The target was an IreB family regulatory phosphoprotein from a Bacillota bacterium.

Target sequence: MSAGVNPQETVLFTASDKVNPARAVLKSVGTALRERGYDPVDQLVGYLLSGDPTYITSFGQARDMIRSVDRDDLLEEIVRGYLEMEGRPQDGQTSD

Starting minibinder sequence: SMKLYKRIKKAGEDMLNFIVKQGKKYGVSPKRLEKKLKIIDKPIRKKLKEAKEIDEEEEKLNN

The two are predicted to dock like this:
């Protein structure tokens, strides 16, 4: 009965957020872009590929935040997050 | 079976194709674009290796 189940649940995913500044920056900048009426995908991809920081609104310090993390690290984090979503159960969960 | 591996492989290919299209849209030189694609390819390959291991473990449990 001991269940012992380890939730090989990703106990580390919360810690990963705290130690992964690229993920935190992407969340904050994406929110700021949406609040200013931009499409976050358009603006982030433009910045990451071109290097031009004017793609990122200065609202909410978003421009300063995104410049504090290496663009290559941001790009890697976007890829990692996308691939992690592809590994989720297909029974339709919209999670956050 | 190789279900997870195939899904991750498709997702990685789609991501690489998307980046190629966006690089052309933003006028990124082929040389710079190649560098970005190499950066992207690294985590894709790592995830493919992990997916293969997961699929193989599931196959053992079914036998």
């Amino acid at each position: 009965m001991s269940a012992g189940v380890n939730p090989q649940e990703t106990v580390l995913f919360t810690a990963s957020d705290k130690v992964n500044p690229a993920r935190a920056v992407l969340k904050s900048v994406g929110t700021a872009l949406r609040e200013r009426g931009y499409d976050p995908v358009d603006q982030l991809v433009g910045y990451l590929l071109s290097g031009d920081p004017t793609y990122i609104t200065s609202f909410g310090q978003a421009r300063d935040m995104i410049r504090s993390v290496d663009r290559d690290d941001l790009l890697e984090e976007i890829v990692r997050g996308y691939l992690e979503m592809e590994g989720r159960p297909q029974d339709g969960q919209t999670s956050d | 079976s190789m279900k997870l591996y195939k899904r991750i492989k498709k997702a990685g290919e789609d991501m690489l194709n998307f980046i190629v299209k966006q690089g052309k849209k933003y006028g990124v030189s082929p040389k710079r674009l190649e560098k970005k694609l190499k950066i992207i390819d690294k985590p894709i390959r790592k995830k493919l290796k992990e997916a293969k291991e997961i699929d193989e473990e599931e196959e053992k449990l079914n036998n």

All structures and binding effects described here are computational predictions, and only experiments could confirm them.

In round 1, the substitution I40Y was predicted to be deleterious. Ile40, in the binder's second helix, had rested against Leu75 and Val79 of the target, whereas the tyrosine variant could not be placed on the target with confidence. A large ring with a polar hydroxyl may fit this aliphatic patch poorly. The starting design remained the current lead.

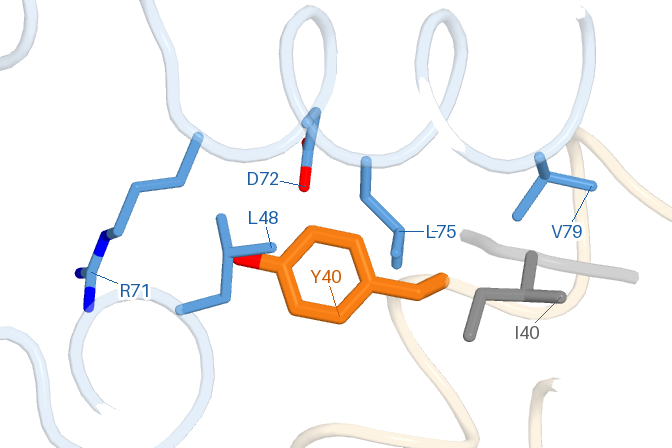
I40Y beside target Leu48, Arg71, Asp72, Leu75 and Val79, with the old side chain in gray, the new one in orange and target residues in blue. Each close-up shows one of several predicted models, with close polar atoms joined by dashes; a bond that most other predictions lack is treated as absent in the text.

Round 2 introduced D14L in the first helix, and predicted affinity fell. Asp14 had only grazed the target's Tyr82, and the leucine variant had no reliable binding geometry. So marginal a contact did little to explain the loss, although a polar side chain may be better suited to this edge of the interface.

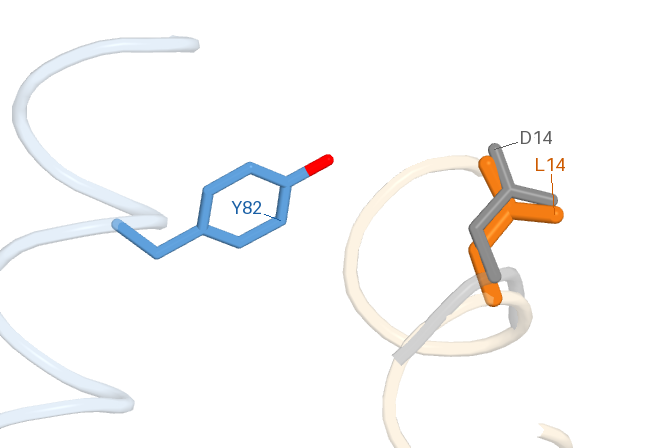
D14L near Tyr82 of the target.

Round 3 combined K25R with P43W, a pair disfavored by the calculation. Binder Lys25 had formed a salt bridge with target Asp42, and binder Pro43 had lain against target Val79. Arginine preserves the positive charge, while tryptophan adds considerable bulk, but the modelled complex was too uncertain to show what either did, and their effects could not be separated.

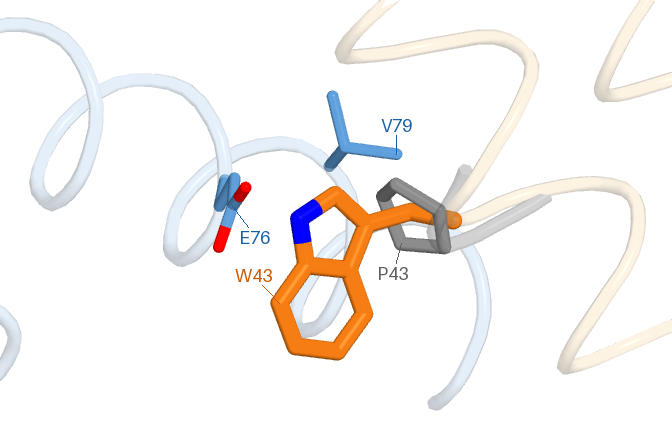
P43W with target Glu76 and Val79, the variant superimposed on the earlier design's pose.

Q22W, in round 4, was expected to reduce affinity. Gln22 in the first helix had made contact with the target's Val45. Although tryptophan offers more nonpolar surface, no dependable arrangement of the two proteins emerged, possibly because the rigid indole was difficult to accommodate there.

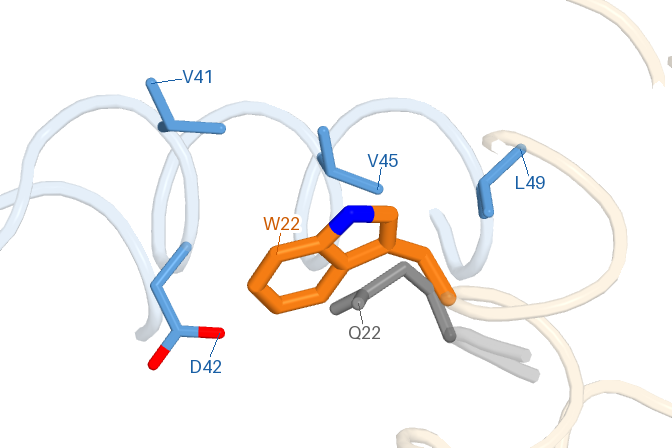
Q22W among target Val41, Asp42, Val45 and Leu49.

Predicted affinity decreased with A11L in round 5. The methyl group of Ala11 had sat against target Tyr82 and Glu86, and with leucine the binder's position became uncertain. An alanine already in contact often marks a close approach between helices, where a longer side chain may force them apart.

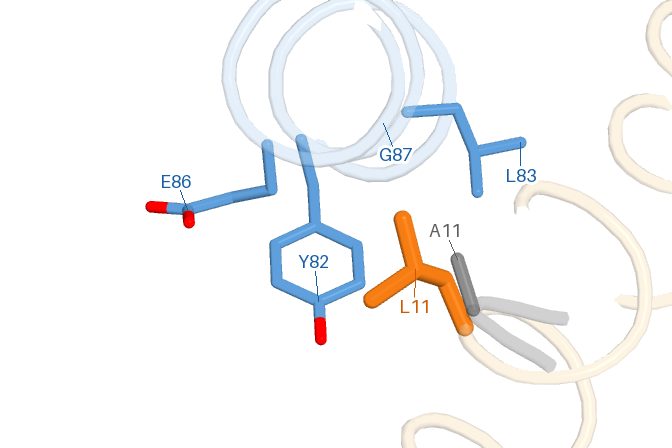
A11L facing target Tyr82, Leu83, Glu86 and Gly87.

In round 6, the calculation disfavored K47W. Lys47 in the second helix had leaned on the target's Leu83 while forming a salt bridge with Glu84. The tryptophan variant yielded no trustworthy model of the complex, so the cause remained unclear, though a bulky aromatic group may be ill suited to this partly charged surface.

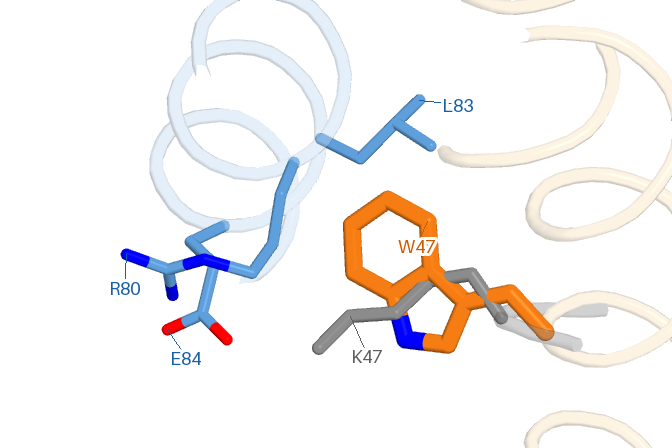
K47W with target Arg80, Leu83 and Glu84, the variant superimposed on the earlier design's pose.

Round 7 paired I8L with I39V and was predicted to be deleterious. Binder Ile8 had brushed target Leu83, Glu86 and Gly87, while binder Ile39 had lain against Asp72 and Glu76. Both substitutions were conservative, one moving a branch point and the other removing a carbon, yet the variant could not be positioned reliably. The contacts did not reveal which was responsible, and the starting design was still the current lead.

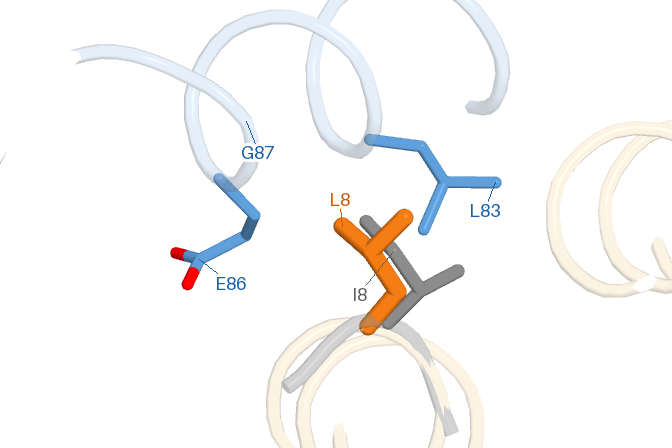
I8L with target Leu83, Glu86 and Gly87, the variant superimposed on the earlier design's pose.

With R32Q and K47E in round 8, predicted affinity rose sharply. Neither arginine nor glutamine at position 32, in the second helix, touched the target consistently. Glu47 kept the contact that lysine had made with target Leu83 but gave up the salt bridge to Glu84. Elsewhere, binder Ile8 settled against Gly87 and Pro43 against Glu76, while binder Ala11 lost contact with Tyr82.

These contacts did not readily explain so large a gain, particularly as a salt bridge was lost. Both substitutions reduced the positive charge of a lysine-rich binder and might have altered how its helices sat on the target, but neither was tested alone. The double variant became the current lead.

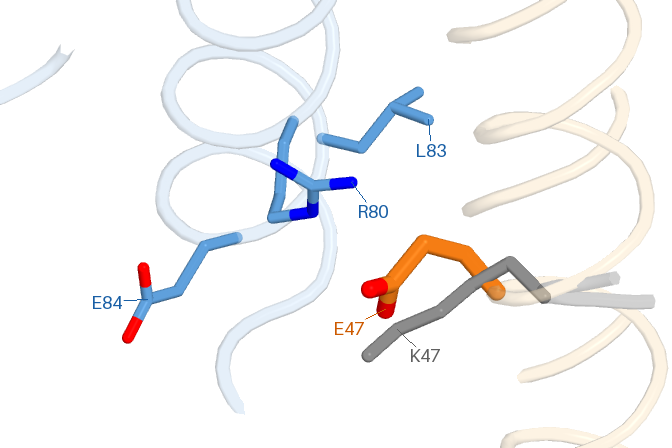
K47E near target Arg80, Leu83 and Glu84.

Round 9 applied Q32R and P43A, which together were predicted to be neutral. The restored Arg32 only skimmed target Leu49 and Ser50. Ala43 retained proline's contact with Val79 but not that with Glu76, while binder Ile8 gained contact with target Leu83 and binder Met15 with Ile78. The result hinted that Gln32 was not essential to the preceding gain, although opposing effects of the two substitutions could have cancelled. The current lead was unchanged.

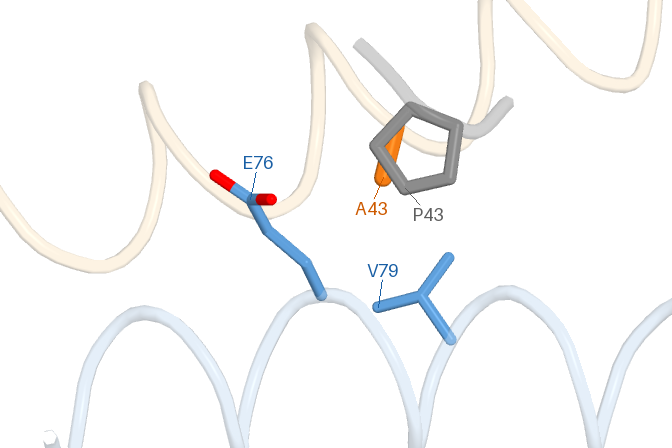
P43A opposite target Glu76 and Val79.

P43V alone, in round 10, was expected to enhance affinity. Valine preserved proline's contacts with target Glu76 and Val79 and also reached Arg80. Its compact, branched side chain plausibly filled this site better, offering more surface than alanine without the bulk of tryptophan. Replacing proline also restores a backbone amide hydrogen, which may have steadied the second helix. The substitution was carried into the current lead.

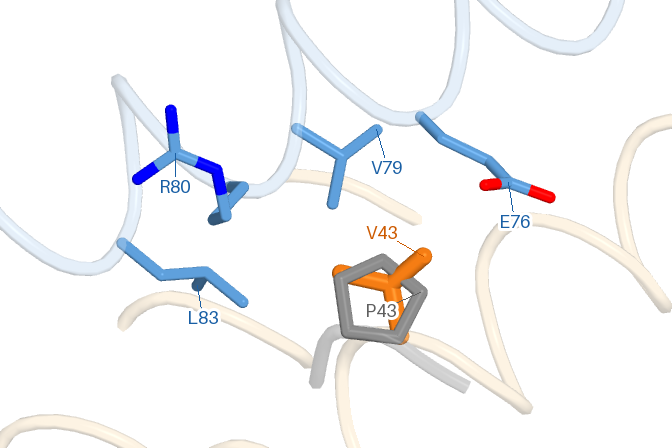
P43V with target Glu76, Val79, Arg80 and Leu83.

Predicted affinity increased with Y26H in round 11. In the current lead, Tyr26 near the end of the first helix had hydrogen bonded to both the backbone and side chain of target Asp42, and had touched Val45, Gly46 and Tyr55. Histidine relinquished Val45, kept the other interactions and added a hydrogen bond to Tyr55. Farther away, binder Arg7 gained a hydrogen bond to the backbone of Gly87.

The smaller imidazole ring, whose nitrogens can donate or accept hydrogen bonds, appeared better matched to the polar groups of Asp42 and Tyr55. This variant became the current lead.

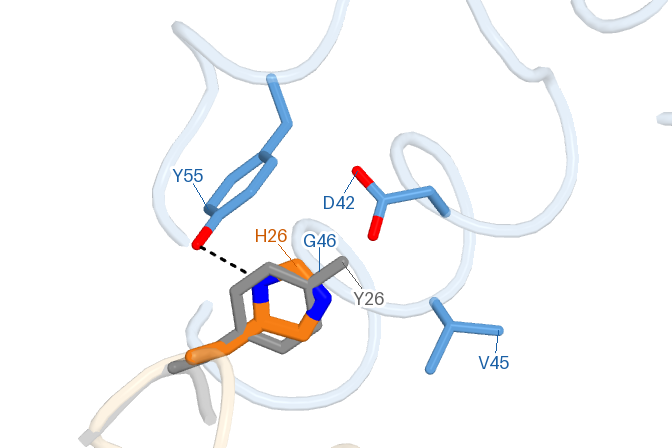
Y26H among target Asp42, Val45, Gly46 and Tyr55.

Round 12 tested Q22N together with K36H, and predicted affinity decreased. Asn22 still touched target Val45, which binder Phe18 now also contacted. Lys36 in the second helix had stretched across target Leu49 and Leu75 and formed a salt bridge with Asp72, despite lying near the like-charged Arg71. Histidine kept the leucine contacts and hydrogen bonded to the Leu49 backbone, but lost the salt bridge. Binder His26 also lost its hydrogen bond to the Asp42 backbone. These polar losses may have outweighed the gains, though neither substitution could be singled out.

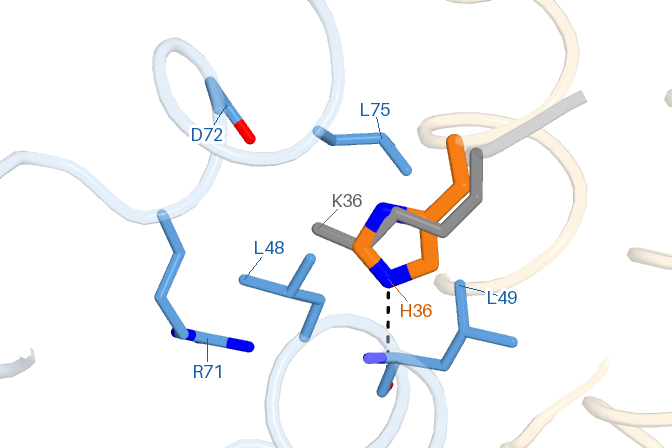
K36H with target Leu48, Leu49, Arg71, Asp72 and Leu75.

In round 13, I8S was predicted to be deleterious. Ile8 in the first helix had by then nestled against target Leu83 and Gly87, which the short, polar serine scarcely reached. Loss of nonpolar packing was the likely cause. Leucine had appeared here only alongside another substitution, so it remained unclear whether isoleucine's particular shape also mattered.

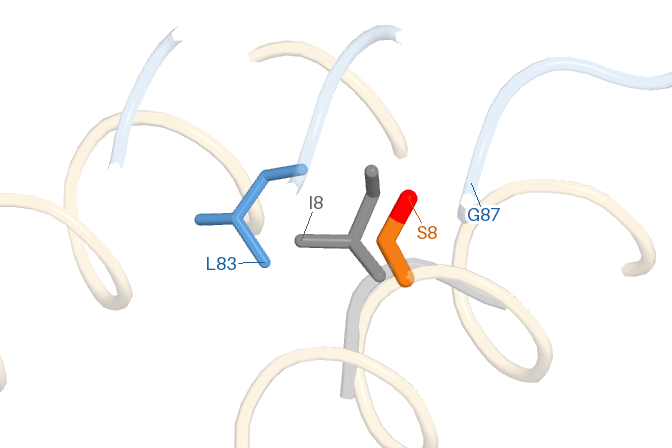
I8S next to target Leu83 and Gly87.

Q22M left predicted affinity essentially unchanged in round 14. Methionine maintained glutamine's contact with target Val45 and also touched Asp42, but binder His26 lost its hydrogen bond to the Asp42 backbone. A flexible side chain of similar length thus seemed to be tolerated, with the gain and loss perhaps offsetting each other. The current lead kept Gln22.

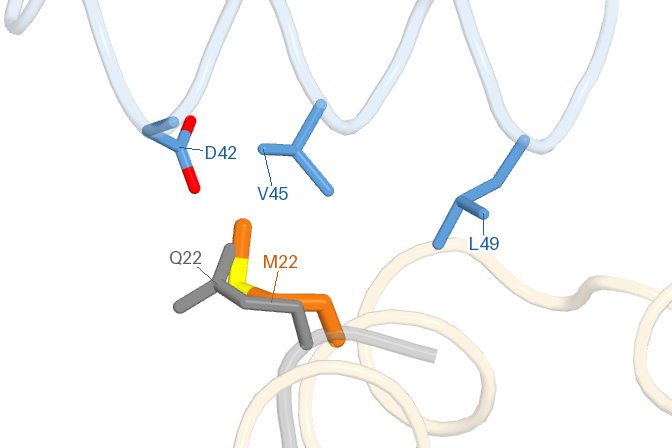
Q22M near target Asp42, Val45 and Leu49.

The combination of R7E and Q22N in round 15 was disfavored by the calculation. Binder Arg7 had hydrogen bonded to the backbone of target Gly87, whereas glutamate made only glancing contact with Glu86 and Gly87. A carboxylate cannot donate a hydrogen bond to a backbone carbonyl and might be repelled by Glu86. Neighboring binder Ile8 also lost contact with Gly87.

Asn22 stayed against target Val45, and new contacts of binder Phe18 with Val45 and Leu33 with Leu49 evidently did not compensate. Because Q22N had also been part of the pair disfavored in round 12, the decline could not be assigned to R7E alone.

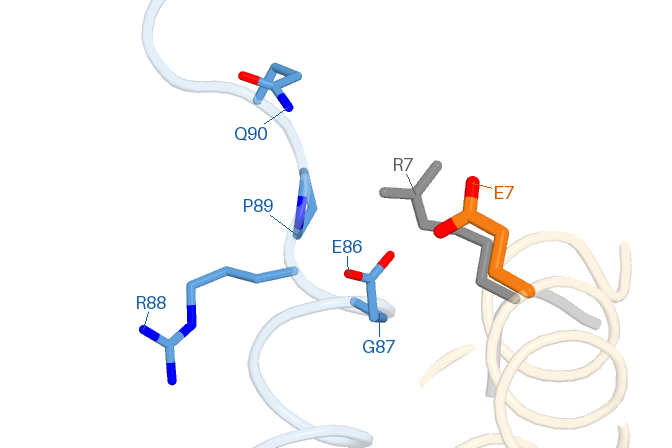
R7E beside target Glu86, Gly87, Arg88, Pro89 and Gln90.

Round 16 introduced D14E, which was predicted to be neutral. The longer glutamate formed a hydrogen bond with target Tyr82, which aspartate had hardly reached. A hydrogen bond at an interface edge competes with water and may add little, which could account for the result. Asp14 was retained.

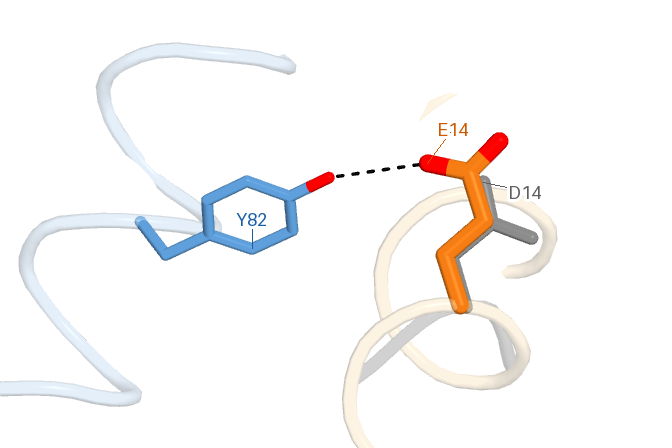
D14E with Tyr82 of the target.

Round 17 combined Q22K with H26Y, and predicted affinity fell. Lys22 kept the Val45 contact and formed a salt bridge with target Asp42, but binder Lys25 lost its own bridge to that residue, suggesting an exchange of partners with little net gain. Tyr26 retained the hydrogen bond to the Asp42 backbone and the contacts with Gly46 and Tyr55, and also touched Leu49. However, it lacked histidine's hydrogen bonds to the Asp42 and Tyr55 side chains.

Binder Phe18 gained contact with Val45, while binder Arg7 lost its hydrogen bond to Gly87 and Val28 its contact with Ser50. The outcome agreed with the preference for histidine in round 11, although Q22K may also have contributed.

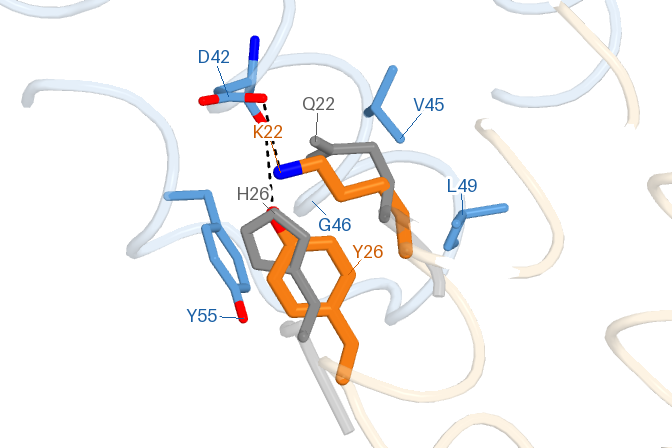
H26Y and Q22K among target Asp42, Val45, Gly46, Leu49 and Tyr55.

The best design overall was that of round 11, carrying Y26H, R32Q, P43V and K47E. Its predicted affinity was far higher than that of the starting design, and its interface was modelled with confidence.

Final minibinder sequence: SMKLYKRIKKAGEDMLNFIVKQGKKHGVSPKQLEKKLKIIDKVIRKELKEAKEIDEEEEKLNN

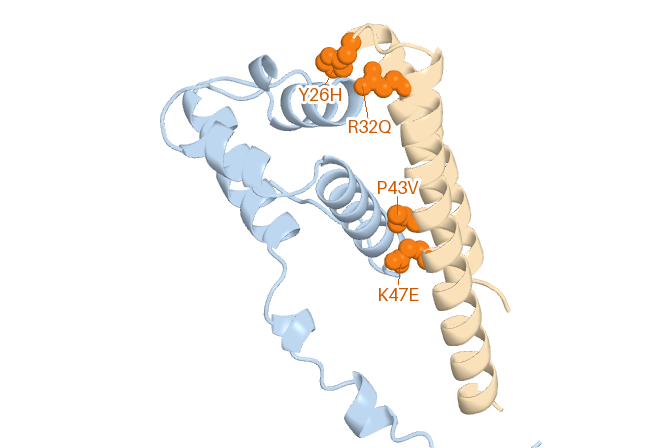
The final complex, with the target in pale blue, the binder in pale orange and side chains that differ from the start as orange spheres.

Overall, the predictions favored a binder that covered the target's nonpolar strip with moderately sized hydrophobic side chains. Binder Ile19 and Val28 met target Leu49, Ile40 met Leu75 and Val79, Met15 met Val79 and Tyr82, and Ile8 and Ile44 met Leu83. Single substitutions supported isoleucine over serine at position 8, alanine over leucine at 11, isoleucine over tyrosine at 40 and valine over proline at 43.

Around this strip, the favored design placed histidine at position 26 to hydrogen bond with target Asp42 and Tyr55. Binder Lys25 and Lys36 paired with Asp42 and Asp72, and Arg7 bonded to the Gly87 backbone. Position 22 accepted glutamine or methionine, and position 14 either acidic residue. Gln32 and Glu47 were favored as a pair. In the final model, Gln32 hydrogen bonded to the backbone of target Leu49 and Ser50, while Glu47 touched Leu83 despite the nearby like charge of Glu84.

The predictions argued against bulky aromatic replacements at positions 22, 40 and 47, and less conclusively at 43, as well as against leucine at 14. They also gave little reason to add a salt bridge or hydrogen bond for its own sake, especially where it displaced an existing one.